Side-chain changes in a nanobody against a Helicobacter bizzozeronii SPOR domain-containing protein

The target, a SPOR domain-containing protein or one domain of it: VPTPIPQNPAPKALSAPSIPKGFYLQVGVFSKTPNPHFLEQIKQYPHQVQEINGQKRYLIGPYANREQADAQIAPITEHIGKPVHVEIK

The starting nanobody, numbered sequentially along the chain like the target: DVQLVESGGGSVQAGGSLRLSCAASGRTSDLFLMAWFRQAPGKEREFVVAIVRSSGSTSYADSVKGRFTISVDNAKDTVYLQMNSLKPEDTAVYYCAAAERYYDDWRYYKYWGLGTQVTVSS

In silico complex, binder last:
């Protein structure tokens, strides 16, 4: 059985040129066509898609600060899965 | 900690059926997505199917669509994979996996079972 990739906080070293600065909640990463149900759910949120190494990372946000992002963790976890914090600097 | 245990693997002739089970134990409340992956000798591990435990939403690889069905029994923290119309190409070790959010790449799944062998003879 392969060892899973550790689930560390999303990368902080590089922001994508088209993604506004701010705090985000990452909810999905897809190497192929994203799950259609996921796509319907994500439409309910302002979000950005970050493409890194052939993967599409879906980031809900931006939020002005960490506290505003944190307030959304519980409802997002219930709806679309437990997010990972990402800050675009 | 989370433990995933697969069962139900075995040998069957082409056209036959098998039903795999994956029982989860431990801190199962964190398991949002449960999935089956498979790996044939000499090939990369590939996605087979996933189910979102709370909603029942499913996603199938094209190669198994219409032949395989995933279901979940949340009272038992168990997912099932009904495999019908089996082909020699389905021969592989089948792994149960789980994640806290949507992923389609096996490298991001945090929890894994040890696998169960499925062998389909022509």
């Amino acid at each position: 059985v392969p060892t899973p990739i550790p689930q560390n906080p999303a990368p902080k070293a590089l922001s994508a040129p088209s993604i506004p600065k701010g705090f985000y909640l990452q909810v999905g990463v897809f190497s192929k066509t994203p799950n259609p149900h996921f796509l319907e759910q994500i439409k309910q949120y302002p979000h950005q898609v970050q493409e890194i190494n052939g993967q599409k990372r879906y980031l809900i946000g931006p939020y002005a600060n960490r506290e505003q992002a944190d307030a959304q963790i519980a409802p997002i976890t219930e709806h679309i899965g437990k997010p990972v914090h990402v800050e675009i600097k | 900690d989370v433990q995933l245990v697969e069962s139900g693997g075995g040998s069957v002739q082409a056209g036959g059926s098998l039903r795999l089970s994956c029982a989860a134990s431990g801190r199962t409340s964190d398991l949002f997505l449960m999935a089956w992956f498979r790996q044939a000798p000499g090939k990369e591990r590939e996605f087979v199917v996933a189910i979102v435990r709370s909603s029942g939403s499913t996603s199938y690889a094209d190669s198994v669509k219409g032949r395989f069905t995933i279901s979940v029994d949340n009272a038992k923290d168990t997912v099932y994979l009904q495999m019908n119309s089996l082909k020699p190409e389905d021969t592989a070790v089948y792994y149960c996996a789980a994640a806290e959010r949507y992923y389609d790449d096996w490298r991001y799944y945090k929890y894994w079972g040890l696998g169960t062998q499925v062998t389909v003879s022509s």

All structures and binding outcomes described here were computed, and none was measured in an experiment.

Design 1. The change was F32→P in the nanobody's CDR1, where the phenyl ring rested against the target's I80 and G81 at the end of a helix. Computed binding went down sharply from the starting design, and no reliable placement on the target emerged. Proline probably could not cover that surface as an aromatic ring did, and it may also have constrained the loop.

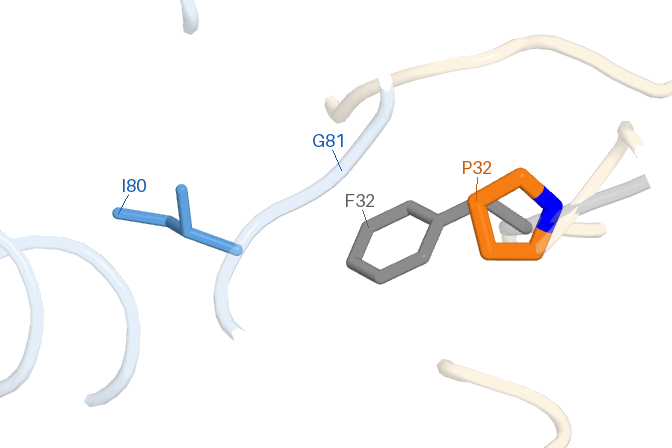
F32→P, overlaid on the starting pose beside the target's I80 and G81, with the old side chain in gray, the new one in orange and target residues in blue. These views use one predicted model apiece and draw its polar contacts as dashes; the text follows the consensus of the predictions, so the two can differ.

Design 2. D104→Y replaced a CDR3 aspartate that touched the target's F30 and S31 and hydrogen-bonded to the backbone of its S31 and K32. The calculation strongly disfavored this change and left the binding mode uncertain. A compact carboxylate suits the backbone NH groups of a loop, and a long aromatic side chain was unlikely to reproduce that fit.

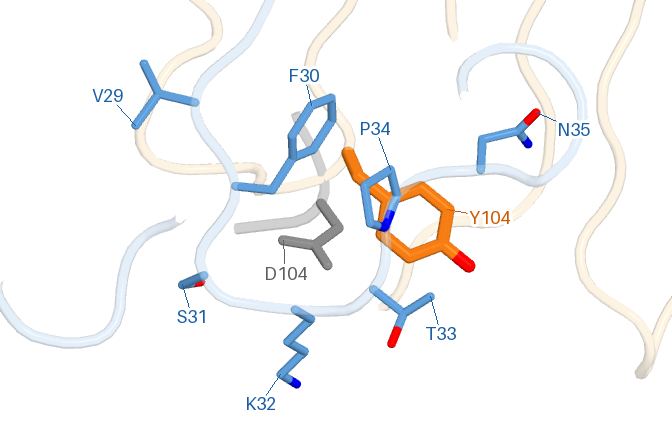
D104→Y, with the target's stretch from V29 to N35.

Design 3. Y102→D changed a central CDR3 residue. The tyrosine paired backbone to backbone with the target's V29, lay against its F30, N35, F38 and I80, and hydrogen-bonded to its Q41. The result was a large predicted loss, with no dependable model of the complex. Aspartate presumably removed the ring's contacts while bringing a charge into largely nonpolar surroundings.

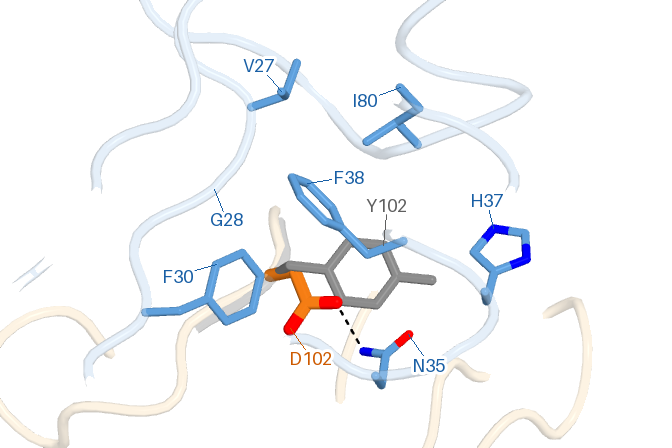
Y102→D, with target residues including F30, N35, F38 and I80.

Design 4. R101→W altered the preceding CDR3 position, where arginine touched the target's K82 and V84 and hydrogen-bonded to the K82 backbone. This design came out far behind in the prediction, and its position on the target was unresolved. Arginine offers a flexible nonpolar stem with hydrogen-bond donors at the tip, a combination that rigid, bulky tryptophan probably could not imitate.

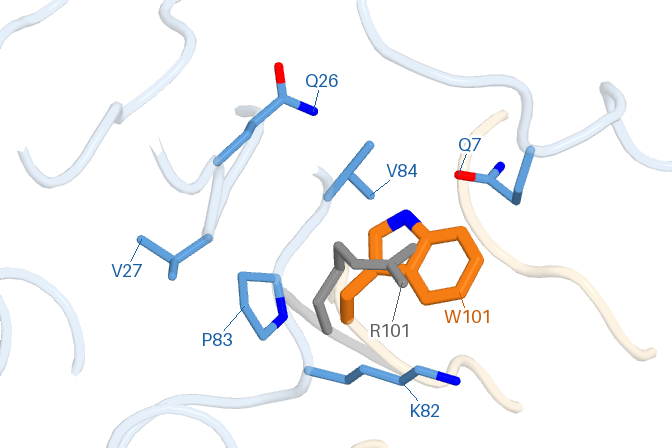
R101→W, overlaid on the starting pose near the target's V27, K82 and V84.

Design 5. Y108→D replaced a tyrosine late in CDR3 that contacted the target's V29 and Q55 and hydrogen-bonded to Q55. Computed binding went up, and this design became the running best. The aspartate kept a hydrogen bond to Q55 while giving up the ring's packing, which suggests that the polar contact was the useful one. The negative charge may also have suited the target's nearby R57, but no salt bridge appeared, so the contacts alone did not explain the gain.

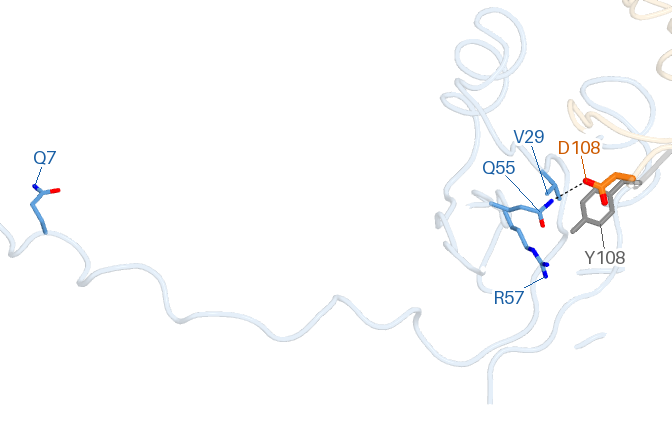
Y108→D, with the target's Q7, V29, Q55 and R57.

Design 6. On top of D108, S57→Y enlarged a CDR2 serine that touched the target's H37 near the start of a helix. The change was predicted to boost binding and joined D108 in the running best. The tyrosine reached both H37 and N35 of the target. Meanwhile the nanobody's Y102 lost its contact with N35, and its D105 lost a hydrogen bond to the target's S31. The wider coverage from the new ring apparently outweighed those losses.

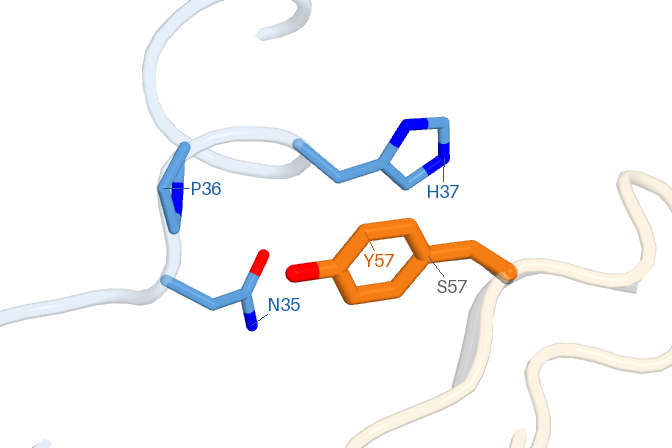
S57→Y, with the target's N35, P36 and H37.

Design 7. Y103→N changed a CDR3 tyrosine whose only partner was V29, on a target strand. Against the running best, computed binding dropped steeply, and the nanobody could not be placed with confidence. A small polar amide was likely a poor cover for valine, although so limited a contact hardly accounted for the size of the drop.

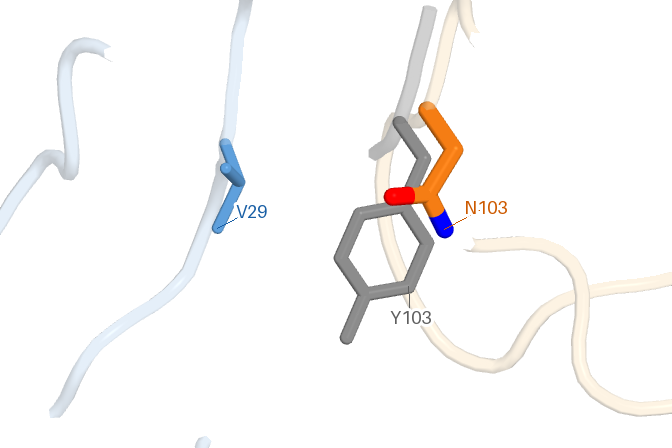
Y103→N, overlaid on the earlier pose next to the target's V29.

Design 8. Y103→H put a different aromatic ring in place of the tyrosine that leaned on the target's V29. It too was heavily disfavored by the calculation, with no trustworthy bound arrangement. Aromatic character alone was therefore not enough. Both replacements were smaller and more polar than tyrosine, so the position may need a broad nonpolar face, either to cover V29 or to hold CDR3 in shape.

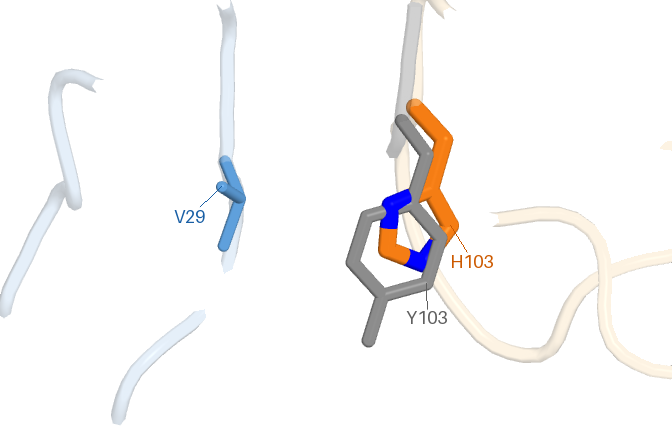
Y103→H, with the target's V29.

Design 9. Y57→V exchanged the CDR2 ring spanning the target's N35 and H37 for a short, branched side chain. A large predicted loss followed. Valine touched only H37, and the nanobody's Y102 regained its contact with N35 without making up the difference. The position seemed to need the reach or flat face of tyrosine more than hydrophobicity as such.

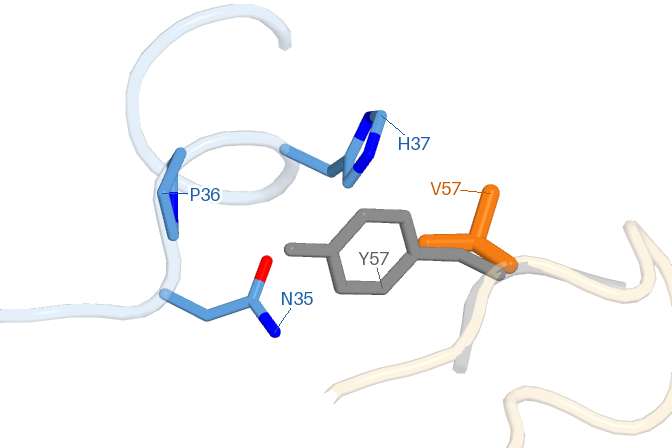
Y57→V, with the target's N35, P36 and H37.

Design 10. R101→L replaced the CDR3 arginine, which in the running best lay against the target's V27 and V84 and hydrogen-bonded to its K82 backbone. The change was predicted to diminish binding greatly, and no convincing complex formed in the model. Leucine could in principle suit the valines, but it has no side-chain donor. Together with the tryptophan result, this pointed to a need for arginine's length and polar tip.

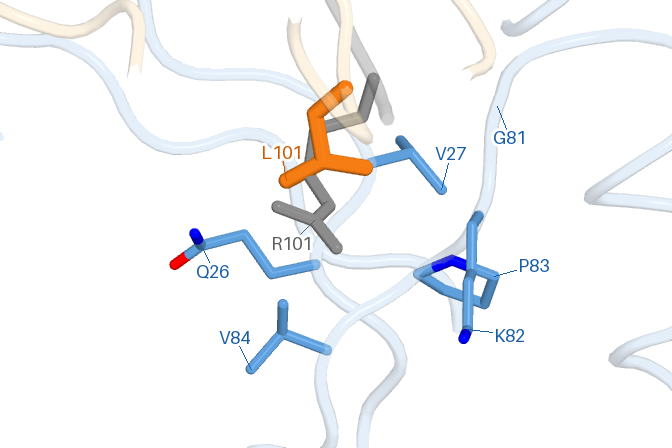
R101→L, with target residues including V27, K82 and V84.

Design 11. S55→T added a methyl group to a CDR2 serine that hydrogen-bonded to the target's H37 in the running best. This design came out behind in the prediction. Threonine still touched H37 but no longer hydrogen-bonded to it, and the bond from the nanobody's Y102 to the target's Q41 also disappeared. The extra branch may have turned the hydroxyl away or nudged the interface.

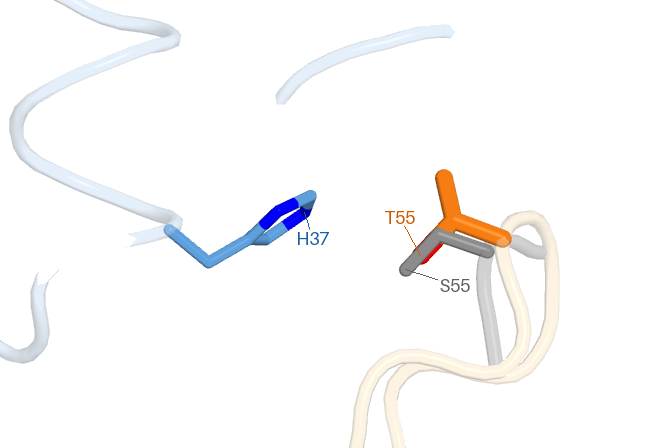
S55→T, with the target's H37.

Design 12. Y102→L substituted an aliphatic side chain for the tyrosine that touched the target's F30, F38 and I80, hydrogen-bonded to Q41 and paired with the V29 backbone. Computed binding fell far below that of the running best, and the docking became unreliable. Since neither leucine nor aspartate was tolerated, this site probably called for a long, flat ring with a polar end, which a merely nonpolar residue could not supply.

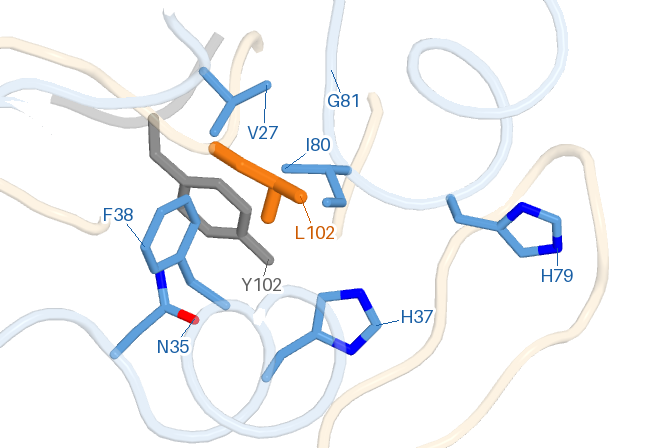
Y102→L, with target residues including N35, F38 and I80.

Design 13. Y57→N placed an amide where the CDR2 tyrosine met the target's N35 and H37. The calculation disfavored it, though less severely than valine. Asparagine contacted H37 alone, while the nanobody's Y102 again touched N35 and its D105 recovered the hydrogen bond to the target's S31. That bond may have softened the loss, but the shorter side chain again failed to span both target residues.

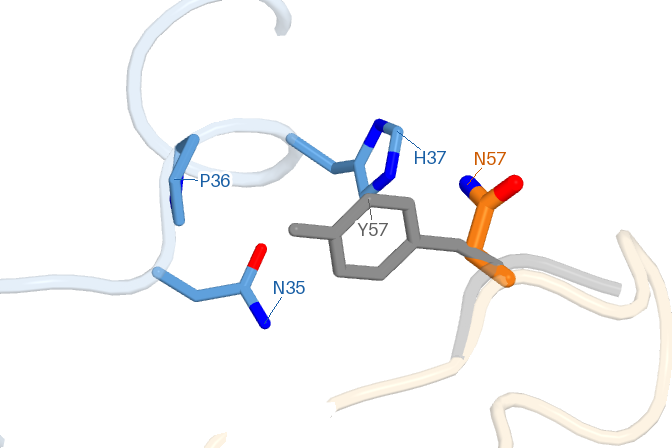
Y57→N, with the target's N35, P36 and H37.

Design 14. D104→T removed the charge from the CDR3 residue that sat against the target's F30 and S31 and bonded to the backbone of its S31 and K32. The predicted loss was large, and the model settled on no credible pose. Threonine is small and polar, so the earlier result with tyrosine was unlikely to reflect bulk alone. The carboxylate itself seemed to be what this target loop required.

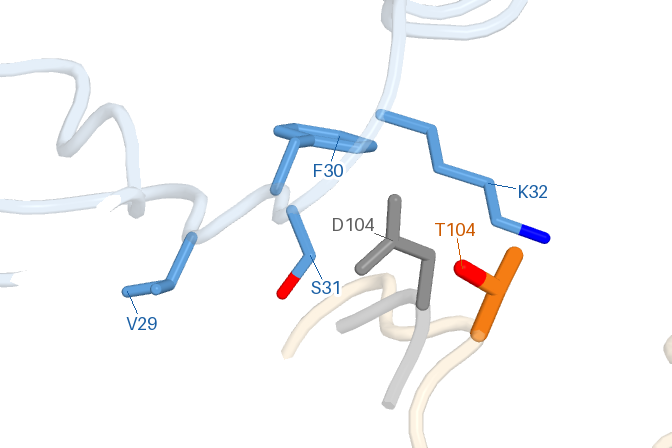
D104→T, overlaid on the earlier pose beside the target's V29, F30, S31 and K32.

Design 15. F32→Y added a hydroxyl to the CDR1 ring resting on the target's I80 and G81. This brought a predicted gain, and Y32 was carried forward with Y57 and D108 as the running best. The ring kept its contacts and now hydrogen-bonded to the target's Q41. The nanobody's Y102 let go of Q41, F38 and I80 and formed a hydrogen bond to N35, while the nanobody's D30 came against the target's K82. The benefit may have come from this rearrangement as well as from the new bond.

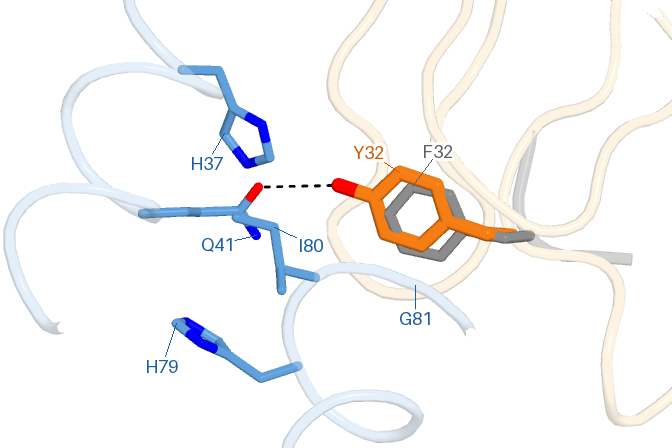
F32→Y, with the target's H37, Q41, H79, I80 and G81.

Design 16. Y32→G removed the CDR1 side chain that covered the target's I80 and G81 and hydrogen-bonded to its Q41. Computed binding went down by a wide margin, leaving no well-defined complex. Glycine loosens a loop whereas proline stiffens it, yet both fared badly here, so the missing aromatic ring was the likeliest shared cause.

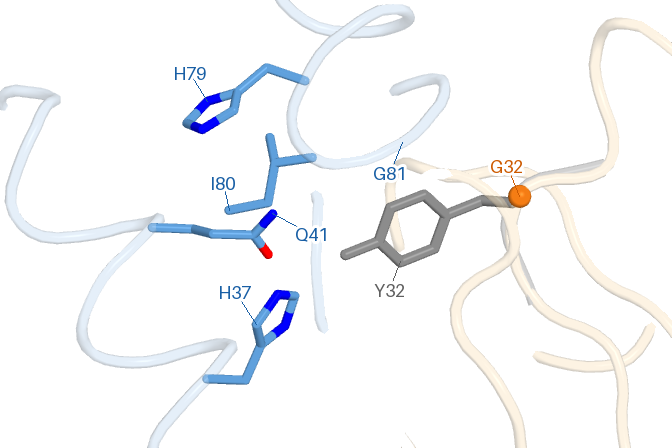
Y32→G, overlaid on the earlier pose near the target's Q41, I80 and G81.

Design 17. Y57→S restored the original CDR2 serine in place of the ring against the target's N35 and H37, now with Y32 present. The design finished far behind the running best in the prediction. Serine touched only H37. The nanobody's Y102 regained packing against N35 but lost a backbone hydrogen bond with the target's V27, and its D104 no longer rested against the target's S31. The CDR2 ring may thus have helped to seat CDR3 as well as making its own contacts.

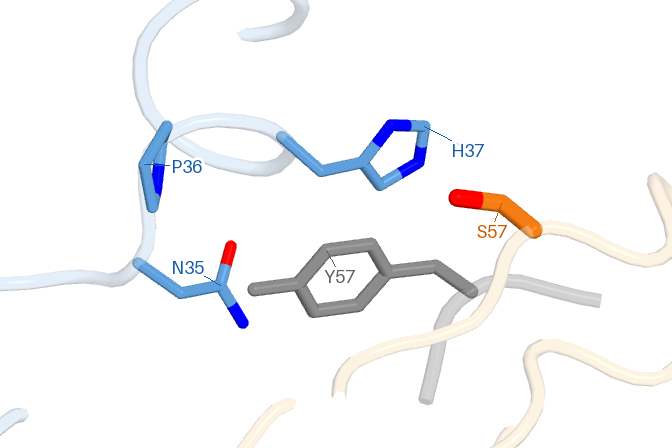
Y57→S, with the target's N35, P36 and H37.

The best overall was design 15, which carried F32→Y + S57→Y + Y108→D. It had a confidently modelled interface and came out far ahead of the starting nanobody in predicted binding.

Its sequence: DVQLVESGGGSVQAGGSLRLSCAASGRTSDLYLMAWFRQAPGKEREFVVAIVRSSGYTSYADSVKGRFTISVDNAKDTVYLQMNSLKPEDTAVYYCAAAERYYDDWRDYKYWGLGTQVTVSS

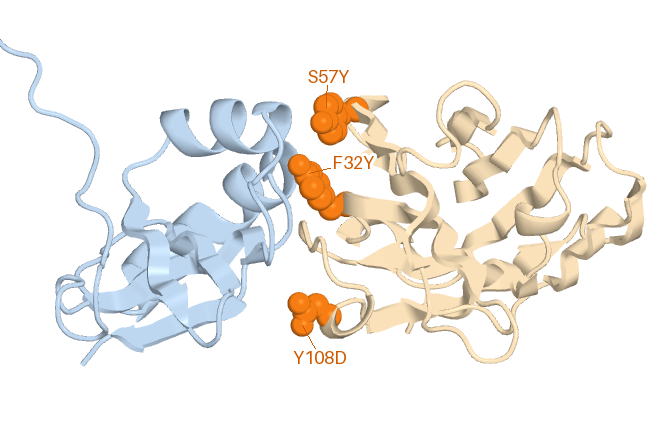
The final complex, with the target in pale blue, the nanobody in pale orange and the side chains that differ from the start as orange spheres.

For this target, the predictions favored keeping the CDR3 core intact. In the best model, the nanobody's E100 and Y102 made backbone hydrogen bonds to the target, E100 with K82 and Y102 with V27 and V29. Position 101 favored arginine, lying along the target's V27 and V84 and bonding to its K82 backbone. Positions 102 and 103 favored tyrosines, against the target's F30 and V29 respectively, and position 104 favored aspartate for the backbone of the target's S31 and K32. Every replacement tried from 101 to 104 brought a large predicted loss.

The predicted gains lay around that core. The calculation favored tyrosine at nanobody position 32 to cover the target's I80 and G81 and reach Q41, tyrosine at 57 to span N35 and H37, and aspartate at 108 to bond to Q55. It also preferred serine to threonine at 55, facing the target's H37. The nanobody's D30 formed a salt bridge with the target's K82 while its R27 held a like charge close by, but neither position was tested. The predictions argued against proline or glycine at 32, short side chains at 57, and trading the core's polar groups for purely hydrophobic ones.